Engineer: How does a small binder cover exposed leucines and a phenylalanine while also accommodating the charged side chains and backbone groups around them? That is the problem at this site on a MarR family EPS-associated transcriptional regulator from an Omnitrophica bacterium.

The target sequence: MIEQAPREEILHIIRHLEDDPAATQRVLSNRLDISLGKTNYLLKELVKKGFIKVQSFSHNSGKLQKVNYLLTKEGFEERLRLTGYFLKAKEEEYNKMKKDWELLTNSPTQYSSSEVEKKPRRLLRLS

The starting minibinder, 63 residues long: PPSVEELLDQELRRFARYRLRVAGGAPRSDADISEDEVDAFLARNFSPREYERMLRIFARGMQ

Modelled complex:
């Protein structure tokens, strides 16, 4: 049986919720560059799976009702799994691109950094 | 490079700070959360068995 491939969008939405737990669906859709409808769908799926909970609270002395999308422990474990999965996937993609670059330039590449002179490492950190 | 254990610790502390920020509904400032609160949260909410499970999950994804 083939296991479903995880969605990278799920990882990104969980990470954004951890950074701004009171973000509205409109804010999330803009930050993720996906439709508001898709954002709503993904949030509903996360609630259904038990990875997040909707938590209501009052703001401005009860004049304004707001929500948090609270990440559960199960959601945190899922984020760990997704983080590991996509880290591995991106490392494999990077290695493939590096191999293609070597073939185009006919340049030797070292995966160990110990003998390589100061250059941007092939395993660049992304912010 | 950080070990799998160090990376998991970073993620656990990030999760703890996040949960502490929203504990009262309206998010607190991250600057208001002490390391003692984080340590207490982690001790209360994660058993050694849960920690070991998370290590396996995280390590598997990094292999």
């Amino acid at each position: 049986m083939i296991e479903q491939a995880p969605r990278e969008e799920i990882l990104h939405i969980i990470r954004h919720l951890e950074d701004d737990p009171a973000a509205t669906q409109r804010v999330l859709s803009n930050r993720l560059d996906i439709s508001l409808g898709k954002t709503n769908y993904l949030l509903k799926e996360l609630v259904k799976k038990g990875f997040i909970k909707v938590q209501s609270f009052s703001h401005n002395s009860g004049k304004l009702q707001k929500v948090n999308y609270l990440l559960t422990k199960e959601g945190f474990e899922e984020r760990l799994r997704l983080t590991g999965y996509f880290l591995k996937a991106k490392e494999e993609e990077y290695n493939k691109m590096k191999k293609d670059w070597e073939l185009l330039t006919n340049s030797p590449t070292q995966y160990s950094s110990s003998e390589v002179e100061k250059k941007p490492r092939r395993l660049l950190r992304l912010s | 490079p950080p070990s799998v254990e160090e990376l998991l610790d970073q993620e656990l502390r990030r999760f703890a700070r996040y949960r502490l920020r929203v504990a009262g509904g309206a998010p607190r400032s991250d600057a208001d959360i002490s390391e003692d609160e984080v340590d207490a949260f982690l001790a209360r909410n994660f058993s050694p068995r849960e920690y070991e499970r998370m290590l396996r999950i995280f390590a598997r994804g990094m292999q």

Analyst: Every structure and outcome here is computed, and none is measured. Residues belong to the binder unless we call them the target's.

Engineer: The first round makes F15->Y and G25->R. F15, in helix 1, lies against target L71, T72 and F76, and the loop backbone at G25 hydrogen-bonds to target N68. What do these changes do to affinity?

Analyst: They are predicted to leave it alone, so the start remains the running best. Y15 hydrogen-bonds to the backbone of target L71, T72 and K73, but Y18 and R19 each lose a bond to the target backbone, and R25 only grazes target K63 and Q65. The gains and losses may cancel.

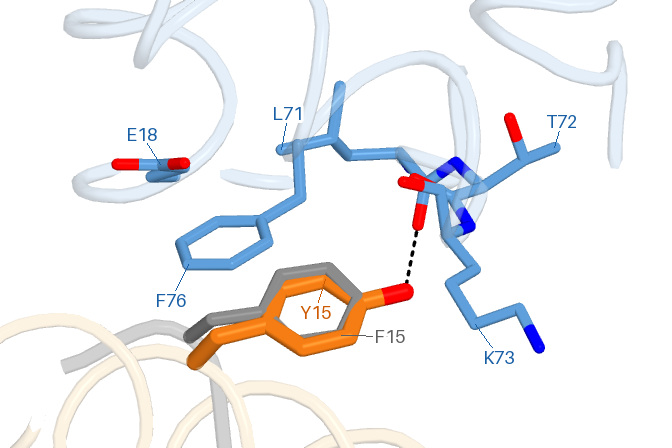
F15->Y beside target L71, T72, K73 and F76, with the old side chain gray, the new one orange and target residues blue. Dashes in these pictures mark polar contacts in a single prediction; the text follows the consensus of the predictions, so the two can differ.

Engineer: Next come E11->D and E50->L. E11 touches target F76 and L80 and forms a salt bridge with target R79, while E50, in helix 3, pairs with target K73. What happens to the binder's affinity?

Analyst: Nothing meaningful; predicted affinity holds steady, and neither change is kept. The shorter D11 retains its salt bridge but no longer reaches target L80, and L50 gives up its charge pair. That pair may be worth little, as is common for salt bridges exposed to water.

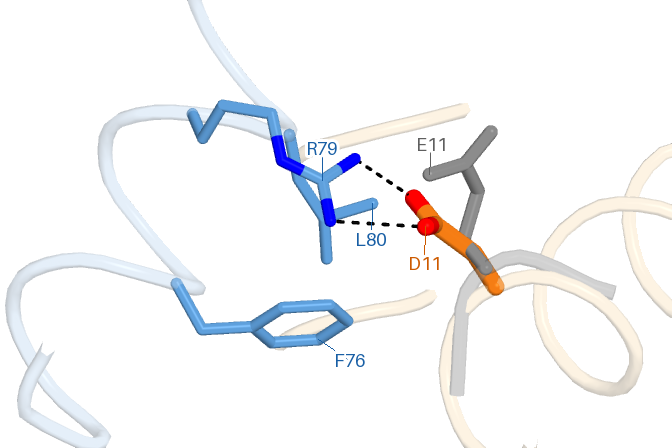
E11->D with target F76, R79 and L80.

Engineer: N45, in helix 2, hydrogen-bonds through its backbone to target K73. Does N45->D improve binding, or is it a liability?

Analyst: Neither; it's predicted to be neutral, and the running best stands. D45 makes the same bond, presumably because the side chain takes no part in it.

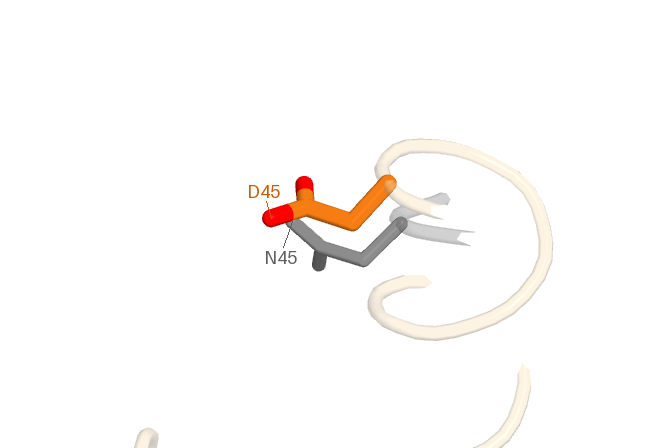
N45->D, with no target residue near enough to draw.

Engineer: What do G25->D and F58->L do to affinity? G25 has its backbone bond to target N68, and F58, in helix 3, rests on target L80.

Analyst: They leave computed affinity about where it is and are not carried forward. D25 has no lasting contact, and P27 comes away from target P21, while L58 still meets target L80. Leucine seems an adequate hydrophobic substitute, and those loop contacts look dispensable.

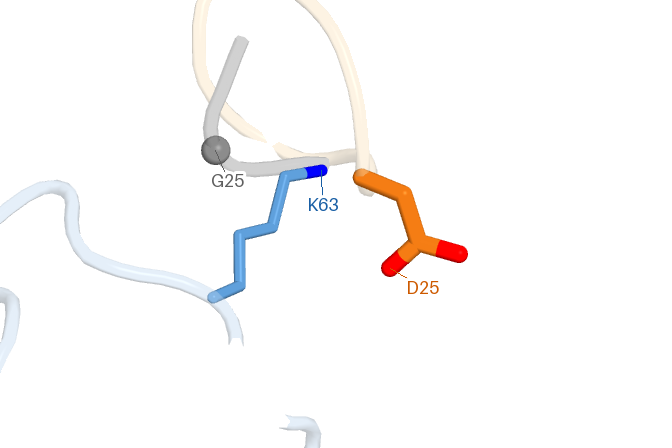
G25->D near target K63, with the old binder laid onto the new pose.

Engineer: Now E11->Q removes the charge that pairs with target R79, and Q63->R replaces the terminal residue, which brushes target K88. What is the effect on affinity?

Analyst: No meaningful shift is predicted, so both are set aside. Q11 lies against target F76 and L80 without the salt bridge, and R63 still only brushes target K88. Position 11 apparently can do without a negative charge.

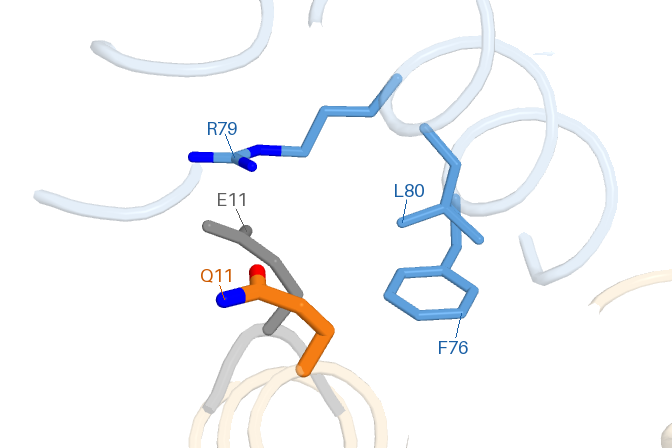
E11->Q with target F76, R79 and L80.

Engineer: L8, in helix 1, contacts target L80, and G61, in helix 3, lightly touches target G84, Y85 and K88. Do L8->M and G61->K improve binding, or are they a liability?

Analyst: Together they're a predicted liability and are dropped. M8 keeps the contact with target L80, whereas K61 finds no stable partner. A long, charged side chain may fit poorly where the helices approach each other, though the methionine could share the blame.

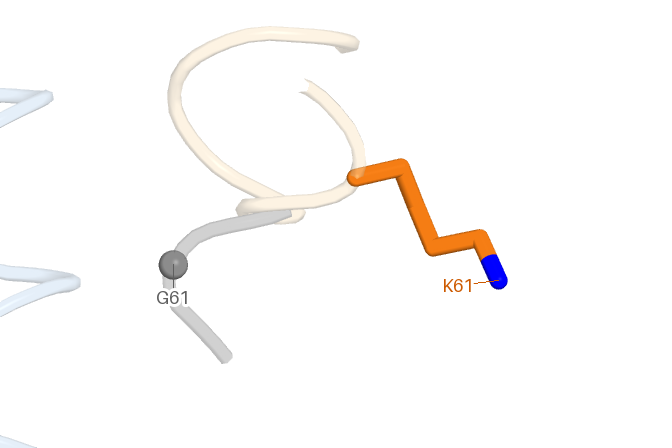
G61->K, with the old binder laid onto the new pose and no target residue near enough to draw.

Engineer: A26, in the loop after helix 1, sits against target F57. What does A26->Q do to affinity?

Analyst: It leaves modelled affinity alone, so alanine stays. Q26 makes no consistent contact, and Y18, G25 and P27 each lose an interaction. The contacts don't explain why this costs so little.

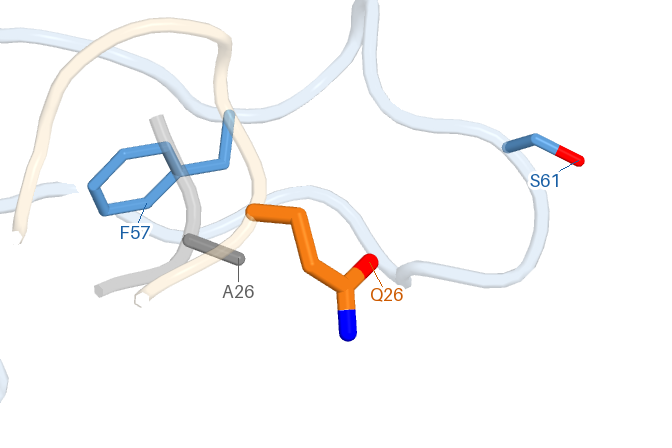
A26->Q with target F57 and S61.

Engineer: R19, in helix 1, lies along target L70 and hydrogen-bonds to the backbone of target L71. What does R19->H do to the binder's affinity?

Analyst: It lowers predicted affinity, and the running best keeps arginine. H19 makes both of the same contacts, so they offer no clear explanation. Arginine's reach and flexibility may allow better bonding geometry.

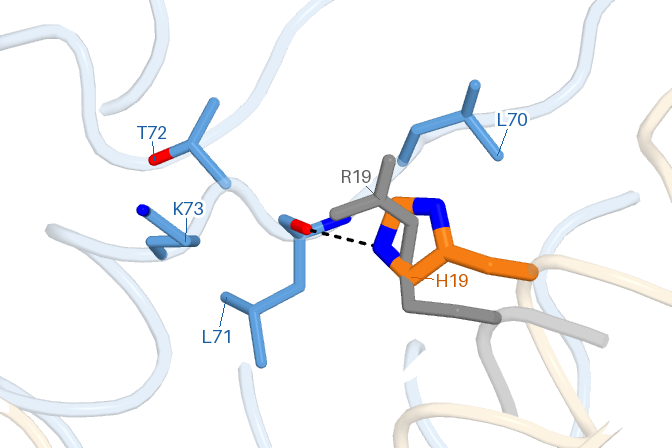
R19->H with target L70, L71, T72 and K73.

Engineer: N45->G removes the side chain from the residue whose backbone bonds to target K73. Is that a help or a liability for binding?

Analyst: Neither; it's neutral in the prediction and is not adopted. G45 preserves the bond, as aspartate does, which again suggests that the backbone does the work here.

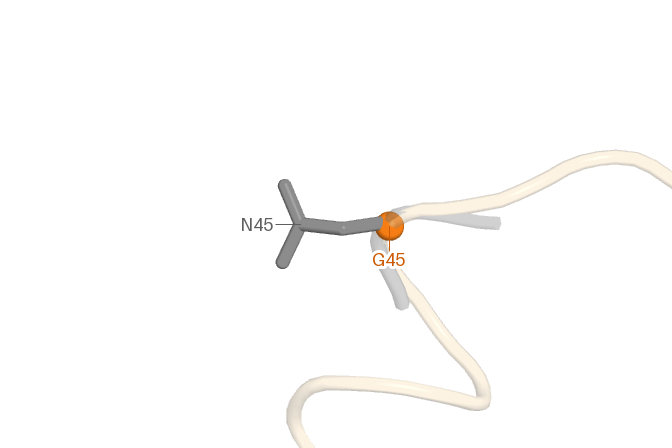
N45->G, with no target residue close enough to show.

Engineer: This round combines A26->E and G61->A. A26 touches target F57, and G61 skims target G84, Y85 and K88. What does the pair do to affinity?

Analyst: It raises predicted affinity, and this design becomes the running best. E26 stays against target F57 and adds a hydrogen bond to target H59, while A61 settles against target R81 and G84. V22, P27 and I57 also gain contacts. Alanine favors a helix more than glycine does, and its methyl may fill the space over the target's glycine. This round cannot divide the credit between the changes.

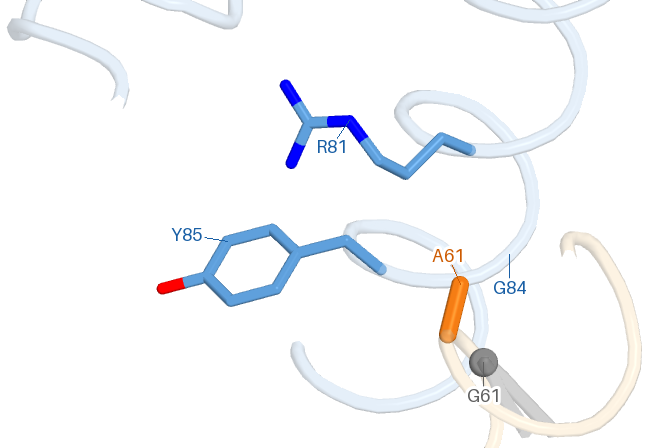
G61->A with target R81, G84 and Y85.

Engineer: In that design, F58 covers target L80, T83 and G84, and A61 meets target R81 and G84. What do F58->Y and A61->I do to affinity?

Analyst: They lower it in the prediction, so both are discarded. Y58 retains only target L80, and I61 only target G84. Farther off, Y18 and G25 each lose a hydrogen bond. The added hydroxyl, the branched isoleucine or both may keep helix 3 from seating closely.

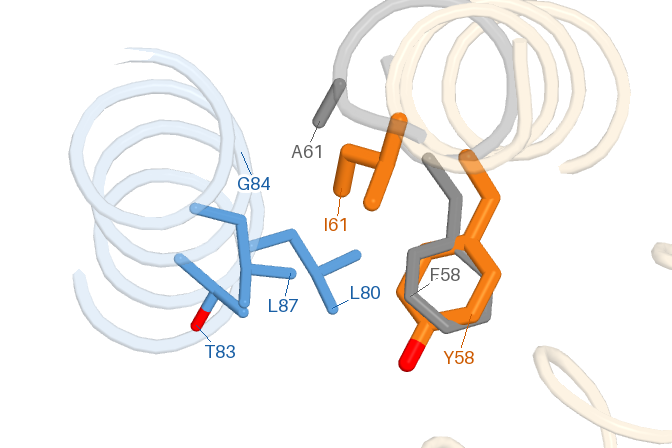
A61->I and F58->Y with target L80, T83, G84 and L87, the old binder laid onto the new pose.

Engineer: R21, in helix 1, now hydrogen-bonds to the backbone of target E18 and D19, and A61 still sits on target R81 and G84. Do R21->L and A61->Q help binding or hurt it?

Analyst: They're expected to hurt it, and the running best is unchanged. L21 only grazes target Q65, while Q61 touches target R81, G84 and Y85. The binder shifts, losing contacts with target N68 and separating E26 from target F57. The cause could be leucine's lack of side-chain hydrogen bonds, the extra bulk at 61, or both.

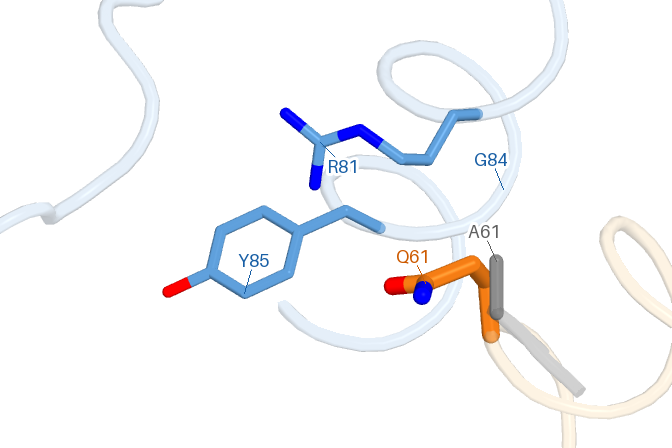
A61->Q with target R81, G84 and Y85.

Engineer: Y18, in helix 1, nestles among target E18, P21, L70 and L71 and bonds to the backbone of target Y69 and L71. What does Y18->H do to affinity?

Analyst: It raises computed affinity, and H18 joins the running best. Histidine keeps the same packing partners and bonds to the backbone of target E18 and L71. Its smaller ring, with two nitrogens, probably suits the gap between these two stretches of target chain.

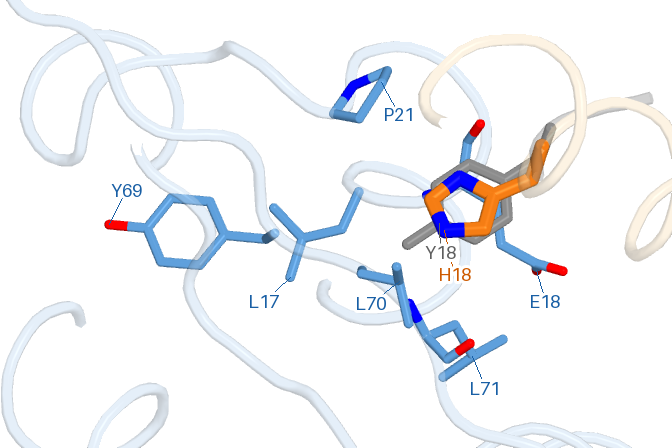
Y18->H with target L17, E18, P21, Y69, L70 and L71.

Engineer: In this running best, R21 bonds to the backbone of target D19. How does R21->K affect affinity?

Analyst: Predicted affinity holds steady, so arginine remains. K21 makes the same bond, and H18 picks up one to the backbone of target L17. Either long, positive hydrogen-bond donor appears to serve.

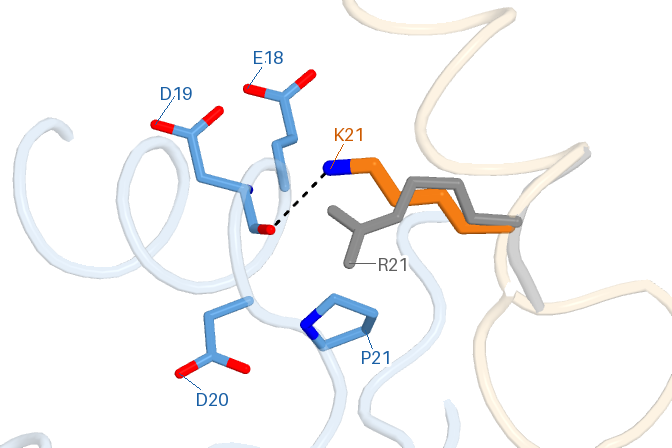
R21->K with target E18, D19, D20 and P21.

Engineer: F46, in the loop before helix 3, leans on target K73. Does F46->Y improve binding, or is it a liability?

Analyst: Neither; it's modelled as neutral and is not kept. Y46 leans on the same lysine, and its hydroxyl seems to find no target partner.

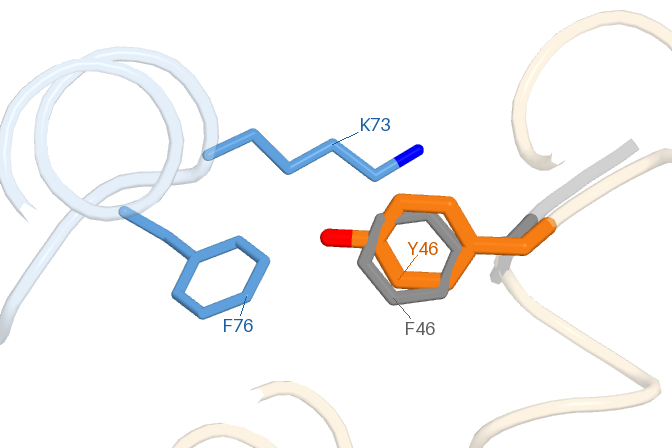
F46->Y with target K73 and F76.

Engineer: E26 touches target F57 and bonds to target H59. R53, in helix 3, lies against target E77 and forms a salt bridge with it, close to the like charge of target R81. What do E26->K and R53->K do to affinity?

Analyst: They are predicted to leave it alone, and neither is taken up. K26 keeps target F57 but loses the hydrogen bond, while K53 keeps the salt bridge and avoids target R81. Either that hydrogen bond matters little, or reduced repulsion may offset its loss.

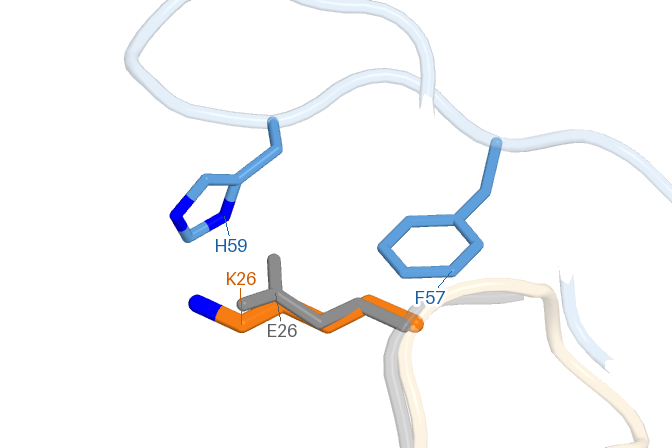
E26->K with target F57 and H59.

Engineer: Which design is best overall?

Analyst: The one carrying Y18->H, A26->E and G61->A. It is predicted to bind far better than the start, and its interface is modelled with confidence.

Its sequence: PPSVEELLDQELRRFARHRLRVAGGEPRSDADISEDEVDAFLARNFSPREYERMLRIFARAMQ

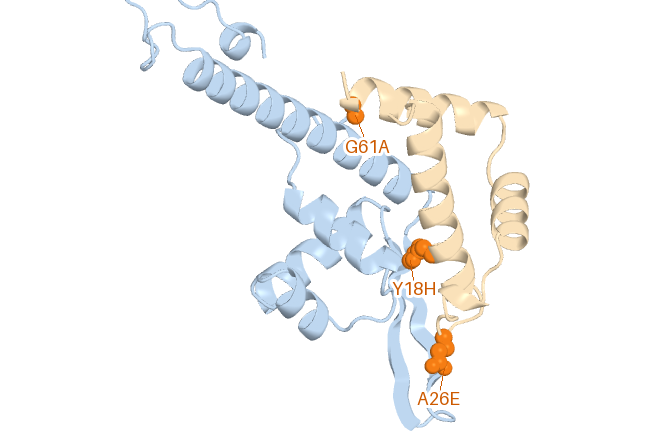
The whole final complex, with the target pale blue, the binder pale orange and side chains that differ from the start as orange spheres.

Engineer: What does this target want from a binder?

Analyst: The predictions favor a hydrophobic center bordered by hydrogen bonds to the target backbone. L8, L12, F15, M54 and F58 cover the patch around target F76 and L80, although none is changed on its own. The clearest preferences are in helix 1: histidine over tyrosine at 18, linking target E18 and L71, and arginine over histidine at 19. Position 21 accepts arginine or lysine as a donor to target D19.

At 61, facing target G84, the predictions favor alanine, with the caveat that every change there comes with another. Glutamate at 26 accompanies that gain, but its charge appears optional, as do the salt bridges at 11 and 50. Position 45 tolerates aspartate or glycine, and 46 takes phenylalanine or tyrosine. The combinations to avoid, on these predictions, put a larger residue at 61 alongside methionine at 8, tyrosine at 58 or leucine at 21. Bulk at 61 is what they share, so the safer choice there is a small side chain.